Designing a minibinder against a MarR family regulator

The target is a MarR family EPS-associated transcriptional regulator from unclassified Candidatus Omnitrophota, possibly a single domain of it. Its sequence is: MDEHDLLKEDTLNIIREVGDNPSLNQRVLSKKLDISLGKTNYLLKELAKKGIIKIASFSKNPGKAKKVKYLLTQKGLSEKMNLTYHFLKVKERQFEALKREYEKIQEANNVEQKDHSDNRGDRLLREEVHRDSPKEL

The starting binder has 67 residues, forming two helices joined by a loop: MLEELRREIERLFEEVEREFKRLFRRFRRGEPIDPDEFDELSEKFARLREKVEEFARELEEEEEDDD

Co-folded model of the target and the binder:
């Protein structure tokens, strides 16, 4: 996954969290997604600039600074689905890689089991091949 | 309609993410994994892809109507 994909993944995760909890603040979001506060701030500003989210300010308590809410726009819902499709394809590739690795291990185990489980069990009724071998000729 | 489909996609995507992460972790720990688990997750990926593609088509129809 290149740097472009990593940024897209962080972007999708921010959009998902904003959609789930519009009262989320940047510090909580940064911790929940395990990204720096600076990167969180940058991405939120870029998403607002692109019209993907809205930043709403409101009065809450007397004498305290205004609180900020992050809201998804219709463009934001569209972008969320575009990113979801992108990462669906990424996850599909990762899953297929894991499945191939699993299958290789299973084939190796089958070969090893054949080597250990002597084929004589499968030929119990066919007389021992050893007995078909010349008892010296 | 779009809202319902969007919520279904989001639910399925979270489910697929969770199941893949769990399967990946079990595999790396050497825990036994039933081959059917891979097939079941493959089917969920396929369903999710179909739903996302359906959403994209319906969204394009709505954008044309709005614009």
């Amino acid at each position: 996954m290149d740097e472009h994909d990593l940024l897209k993944e962080d972007t999708l995760n921010i959009i998902r969290e904003v959609g789930d909890n519009p009262s989320l603040n940047q510090r909580v979001l940064s911790k929940k997604l395990d990204i720096s506060l600076g990167k969180t701030n940058y991405l939120l500003k870029e998403l607002a600039k692109k019209g993907i989210i809205k930043i709403a300010s409101f009065s809450k308590n007397p004498g305290k600074a205004k609180k900020v809410k992050y809201l998804l726009t219709q463009k934001g819902l569209s972008e969320k689905m575009n990113l979801t499709y992108h990462f669906l394809k990424v996850k599909e590739r990762q899953f297929e890689a894991l499945k191939r690795e699993y299958e290789k291990i299973q084939e190796a185990n089958n070969v090893e089991q054949k080597d250990h489980s002597d084929n004589r069990g499968d030929r119990l009724l066919r007389e021992e091949v050893h007995r078909d071998s010349p008892k010296e000729l | 309609m779009l809202e319902e489909l969007r919520r279904e996609i989001e639910r399925l995507f979270e489910e697929v993410e969770r199941e893949f992460k769990r399967l990946f972790r079990r595999f790396r720990r050497g825990e036994p994994i039933d081959p059917d688990e891979f097939d079941e997750l493959s089917e969920k990926f396929a369903r999710l892809r179909e739903k996302v593609e359906e959403f994209a088509r319906e969204l394009e129809e709505e954008e044309e109507d709005d614009d």

The site is a helical surface where target M81, Y85, L88, F95, L98 and Y102 lie among charged residues such as R16, K80 and E92. All structures and binding outcomes here are computed, not measured. Each mutant is made from the best design so far, called the parent, and compared with it. Residues belong to the binder unless marked as the target's.

The first mutant changes E to W at position 14, F to N at 20 and R to Y at 49. For predicted binding, this is highly detrimental. In the parent, F20 lies against target Q94, F95 and L98, while R49 bonds to target Y85 and E92. Losing both nonpolar packing and a salt bridge may be responsible, but the mutant cannot be placed reliably.

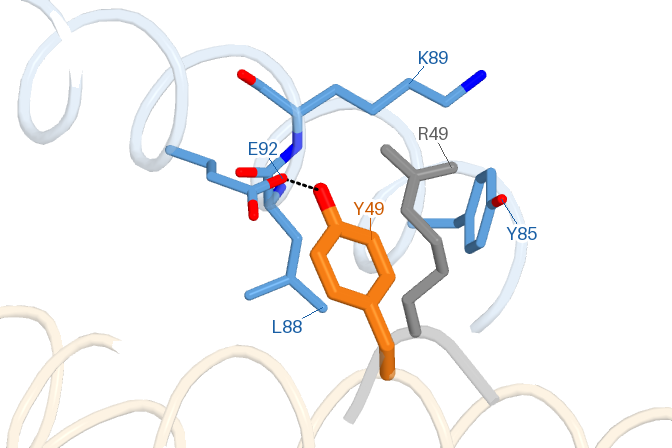
R to Y at position 49, with the old side chain gray, the new one orange and target Y85, L88 and E92 blue. The close-ups each come from a single predicted structure, whose polar contacts are dashed; the description keeps to bonds found in a majority of the models.

Next come L to F at position 41, F to W at 45 and R to E at 49. Predicted affinity shows no real departure from the parent. The binder sits differently, however: position 41 moves from target F95 to T84, W45 meets target F87 and L88, and the salt bridge to target E92 disappears. The parent stays.

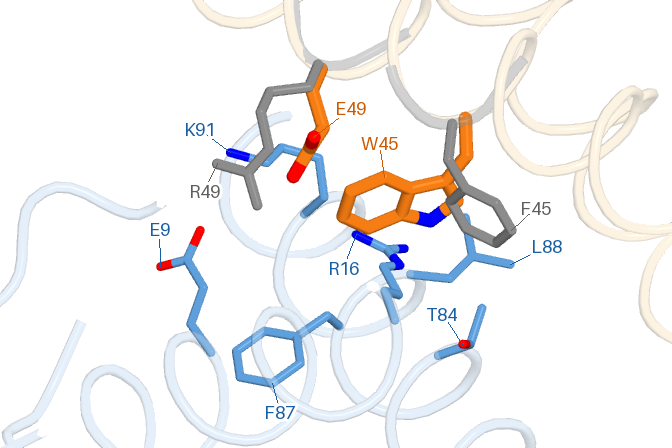
F to W at position 45 and R to E at 49 near target F87, L88 and K91, with the old binder overlaid on the new pose.

With E to W at position 17, F to Y at 20, F to M at 24 and F to W at 27, the binder is expected to bind far less avidly. No dependable arrangement emerges. E17's salt bridge to target R16 is no longer possible, and larger rings may fit poorly around target L98.

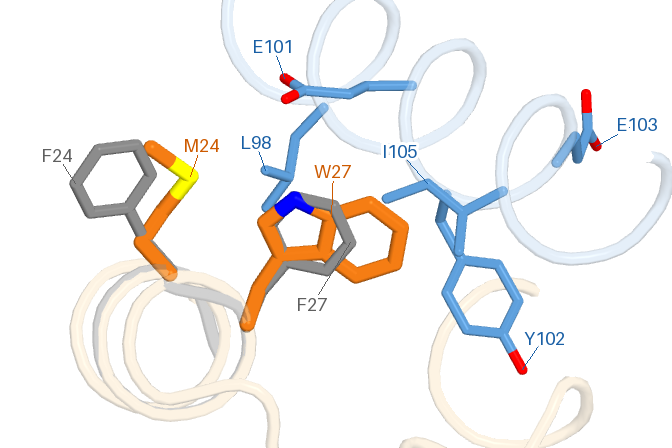
F to W at position 27 and F to M at 24, laid onto the earlier pose near target L98, Y102 and I105.

For F to I at position 24, S to G at 42 and V to I at 52, the model estimates a boost in binding. I24 and G42 only graze target L98 and F95, which their predecessors pressed against, while I52 keeps target Y85. F20 shifts from target L98 to K91, and L23 takes up target L98, so repacking may explain the gain. This mutant becomes the parent.

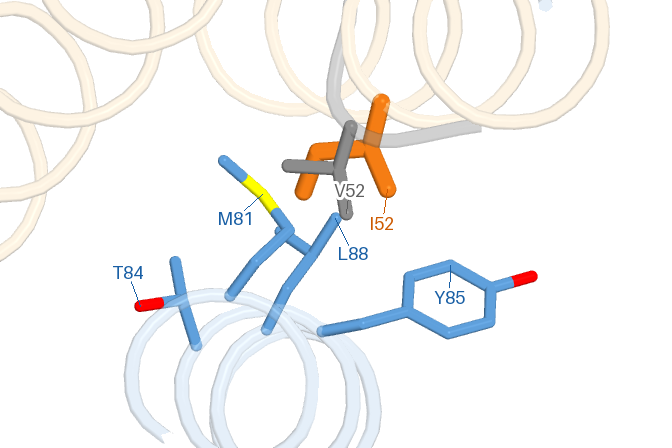
V to I at position 52, beside target M81, T84 and Y85.

Changing F to Y at position 20, D to E at 34 and F to V at 45 leaves affinity far lower, the model suggests. The placement is uncertain. Loop residue D34 hardly touched the target, but F45 spanned target L88, K91, E92 and F95, a surface valine is probably too small to cover.

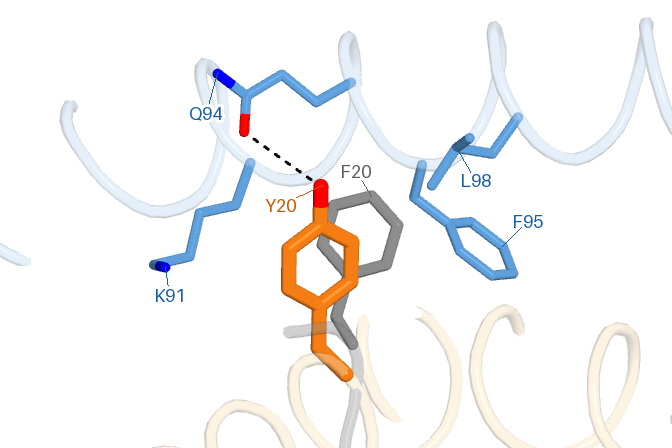
F to Y at position 20, beside target K91, Q94 and F95.

As far as predicted binding goes, E to R at position 14, E to D at 17, F to N at 45 and R to N at 49 are together very detrimental. There is no trustworthy structure to inspect, but small polar asparagines plausibly replace neither F45's broad packing nor R49's salt bridge to target E92.

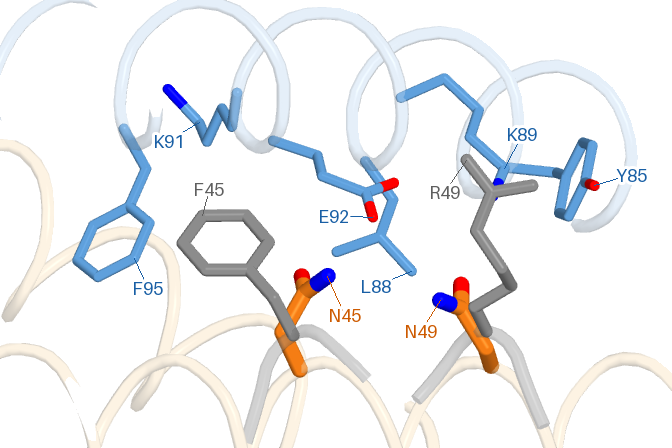
F to N at position 45 and R to N at 49, beside target L88, E92 and F95.

For F to M at position 27, L to F at 41 and R to N at 49, predicted affinity declines from the parent. F27 covered target L98, E101, Y102 and I105. In the repositioned binder, M27 lies far away at target S78 and M81, F41 meets target T84, and N49 meets target K91. The lost ring may have helped hold the helices in register.

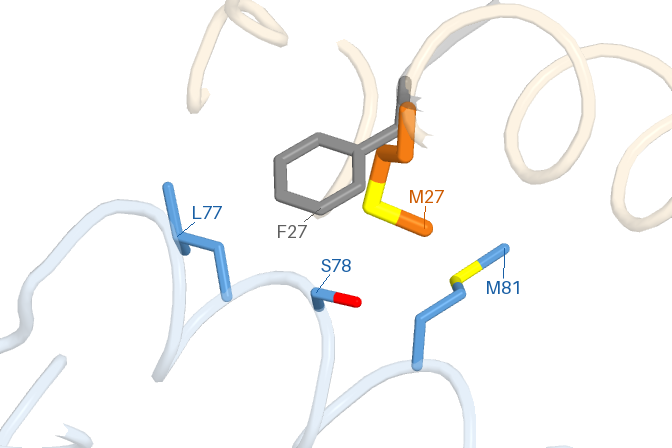
F to M at position 27 near target S78 and M81, with the old binder overlaid on the new pose.

With R to D at position 6, E to T at 17 and E to M at 63, the binder may well bind more avidly, according to the model. Position 6 trades packing against target L77 and M81 for a salt bridge to target K80, whose positive charge should suit an acid. T17 keeps target K91, shedding both a bridge to target R16 and a like-charge encounter with target E9. M63 just brushes target Q74. All three mutations are carried forward.

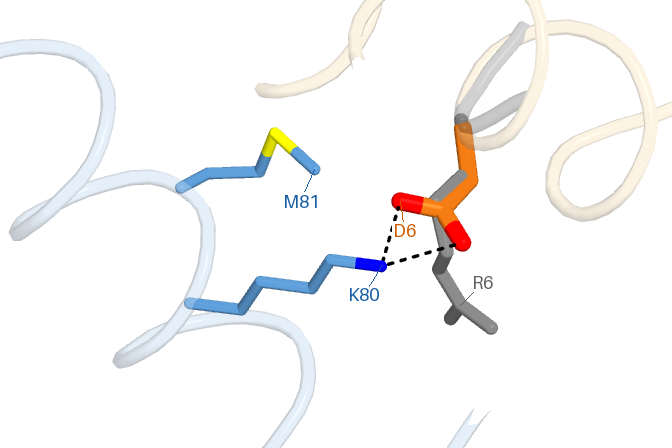
R to D at position 6 near target K80 and M81, with the old binder overlaid on the new pose.

The model estimates that R to K at position 49, A to K at 56 and D to R at 65 leave binding essentially unchanged. K49 preserves the bridge to target E92, and R65 makes no lasting contact. K56 newly touches target M81 and hydrogen-bonds to target N82, so added contacts need not bring a gain. The parent is retained.

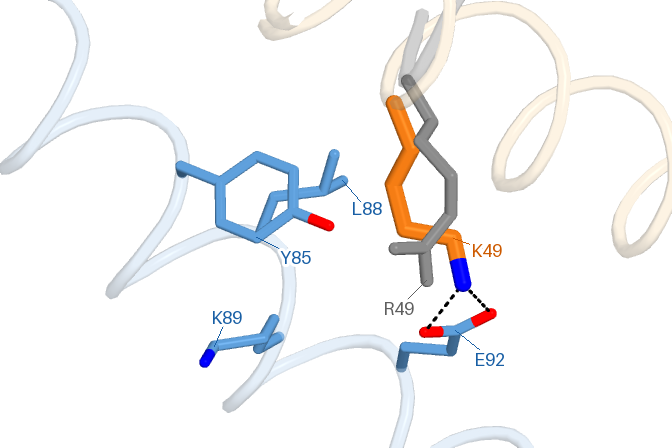
R to K at position 49, beside target Y85, L88 and E92.

The model suggests that E to D at position 14, F to L at 20, R to K at 49 and A to K at 56 leave affinity higher than before. D14 gains a salt bridge to target R16, and position 20 exchanges target Q94 for K91 while keeping target F95. Since both lysines appeared in the preceding neutral mutant, D14 or L20 is the likelier cause. This is the new parent.

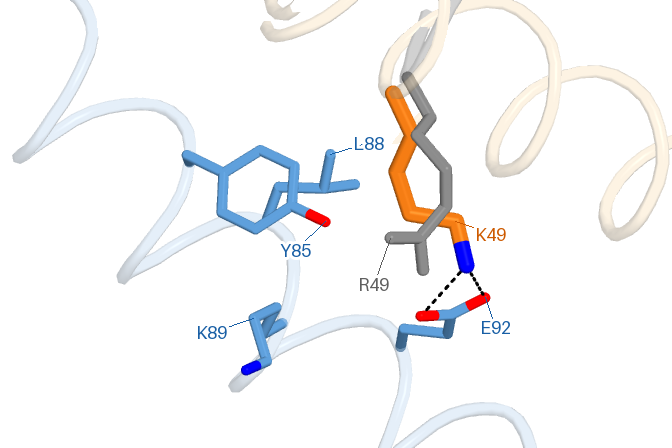
R to K at position 49, with target Y85, L88, K89 and E92.

Changing R to E at position 22, P to K at 35 and D to Q at 67 is neutral for predicted binding. Positions 22 and 67 stay off the interface, and K35 replaces proline's packing against target Y102 with a backbone hydrogen bond. None is kept.

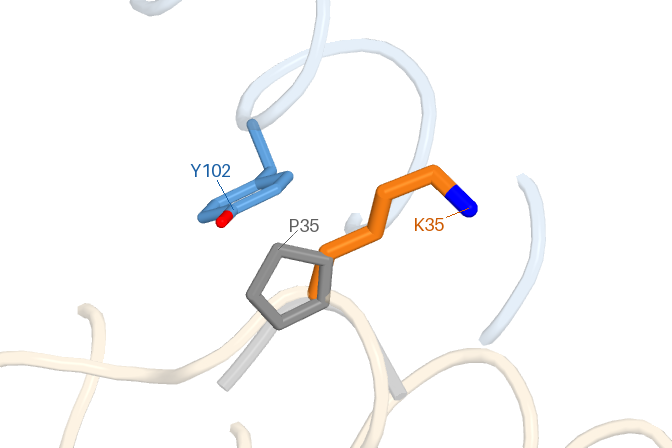
P to K at position 35, beside target Y102.

After D to Q at position 6, F to Y at 38 and F to A at 45, predicted affinity declines steeply. The binder shifts: Q6 leaves target K80 for R16 and F87, and Y38 slides from target F95 and L98 toward I105 and Q106. A45 scarcely reaches target F95, suggesting that a central anchor is gone.

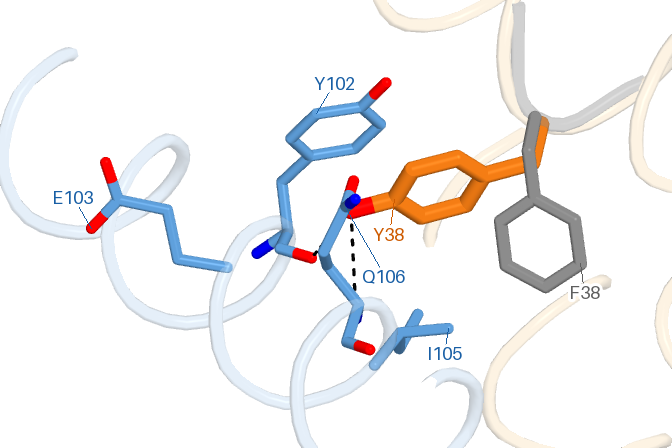
F to Y at position 38 near target Y102, I105 and Q106, with the old binder overlaid on the new pose.

With I to F at position 24, F to D at 38 and K to A at 49, the binder is predicted to bind much less avidly. It settles differently, with F24 on target I105 and A49 on target F95. The bridge to target E92 is lost, and of F38's partners D38 retains only target Y102. A carboxylate probably suits that largely nonpolar patch poorly.

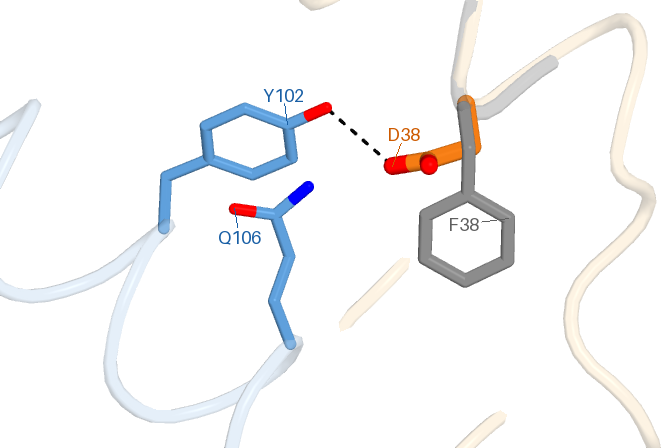
F to D at position 38 near target Y102 and Q106, with the old binder overlaid on the new pose.

For E to D at position 3, R to E at 28, K to R at 56 and D to N at 66, the model estimates no real change in binding. R56 keeps the hydrogen bond to target N82 but loses target M81. The other positions touch little or nothing, and the parent stands.

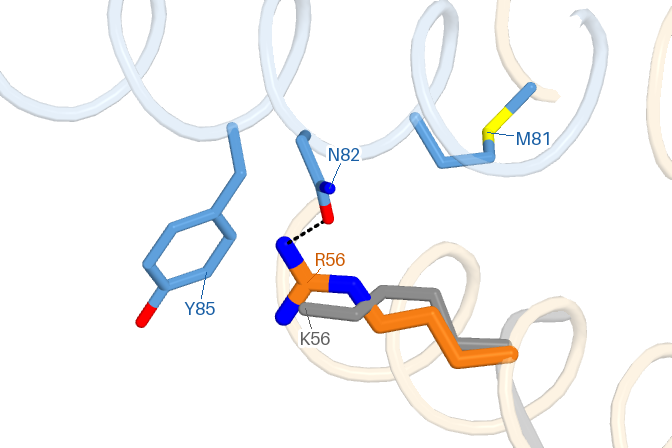
K to R at position 56, beside target M81 and N82.

The model suggests that E to V at position 10, L to F at 20, F to E at 27 and E to L at 53 leave affinity lower. V10 forfeits a salt bridge to target K80, while E27 loses most of the ring's contacts and brings negative charge near target E101. These costs seem to outweigh new packing by F20 on target L98 and L53 on target Y85.

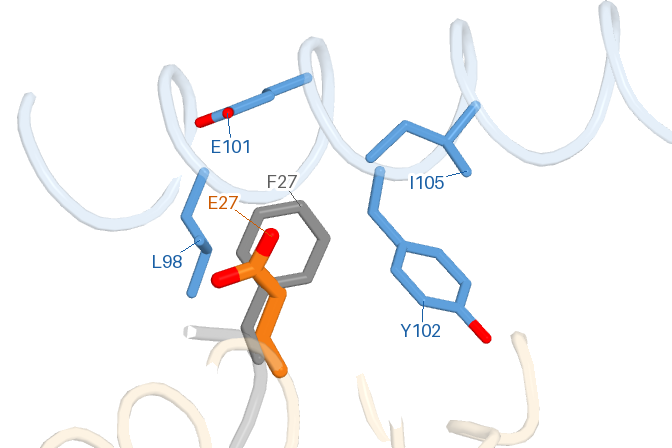
F to E at position 27, beside target L98, E101 and Y102.

As for predicted binding, L to I at position 20, K to V at 56 and E to Y at 62 are neutral. I20 holds target F95 without K91, V56 loses the bond to target N82, and Y62 leans on target Q74. That bond therefore looks dispensable. The parent is unchanged.

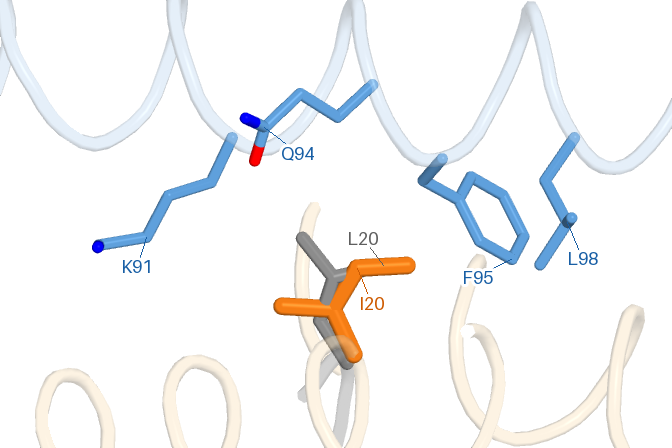
L to I at position 20, beside target K91 and F95.

For D to L at position 6, F to L at 13 and I to V at 52, computed affinity falls far below the parent's. F13 nestled among target T84, F87, L88 and K91, whereas L13 only skims target R16 and T84. That lost packing is a likely cause, though L6 also gives up the bridge to target K80 and V52 loses target T84.

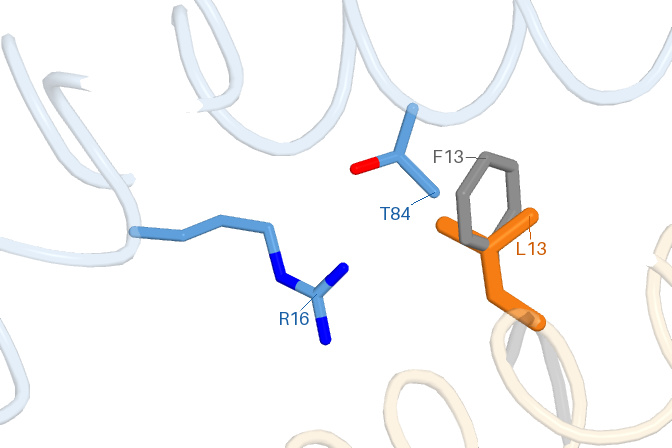
F to L at position 13 near target R16 and T84, with the old binder overlaid on the new pose.

The model estimates that D to Y at position 14, L to W at 20, L to Y at 23 and F to E at 45 greatly diminish binding. E45 loses target K91 and F95 and sits near target E92, probably repelling it. Y14 cannot form the bridge to target R16, Y23 loosens from target L98, and F13 loses target L88 and K91. W20's added reach to target L98 apparently cannot compensate.

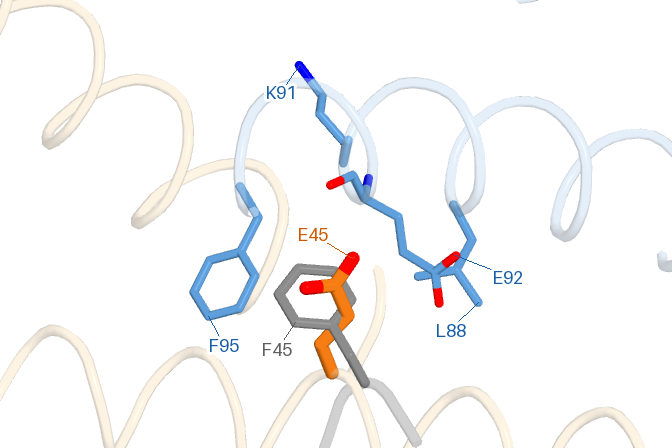
F to E at position 45, beside target L88, E92 and F95.

Changing L to F at position 41, G to I at 42 and F to V at 55 leaves modelled affinity about where it was. F41 keeps target F95, I42 now rests against it too, and V55 still reaches target L77 and M81. These positions seem to accept nonpolar side chains of varied size. The mutations are not kept.

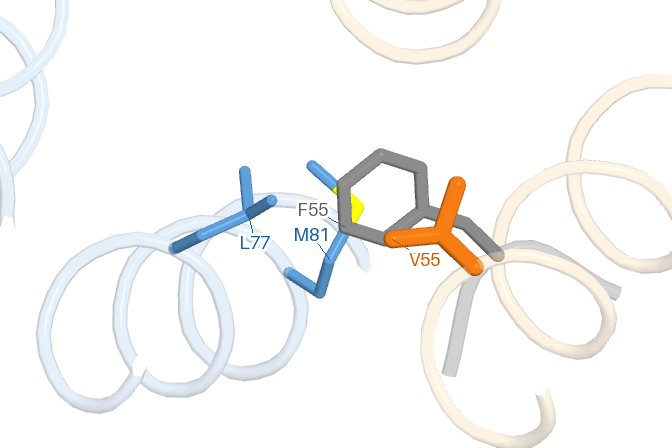
F to V at position 55, beside target L77 and M81.

The best design overall is the tenth mutant, predicted to bind far better than the start, with a confidently modelled interface. It carries D6, D14, T17, L20, I24, G42, K49, I52, K56 and M63 in this sequence: MLEELDREIERLFDEVTRELKRLIRRFRRGEPIDPDEFDELGEKFARLKEKIEEFKRELEEEMEDDD

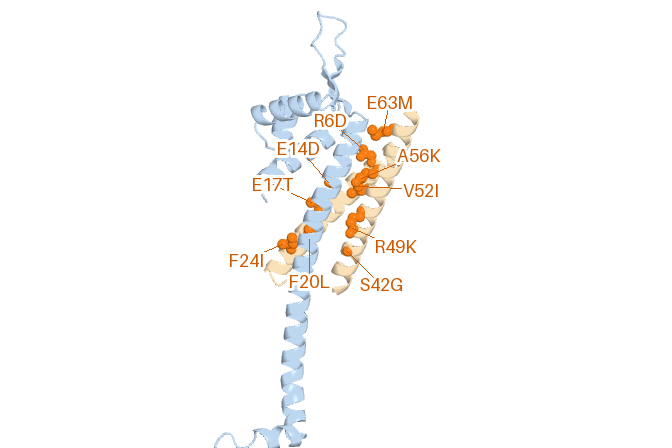
The final complex, with the target pale blue, the binder pale orange and side chains that differ from the start as orange spheres.

The predictions favor a nonpolar binder face built on phenylalanines: F13 against target F87 and L88, F45 between target L88 and F95, and F27 and F38 around target L98 and Y102. Leucine or isoleucine suits position 20 and isoleucine suits 52, while 41, 42, 55 and 56 look more forgiving. Around this core they favor acids at 6, 10 and 14, facing target K80 and R16, and lysine or arginine at 49, facing target E92. Because mutations came in groups, each preference is an inference. Taken together, the predictions argue against shrinking the four anchoring rings, replacing them with acids, or putting polar or oversized side chains at position 20.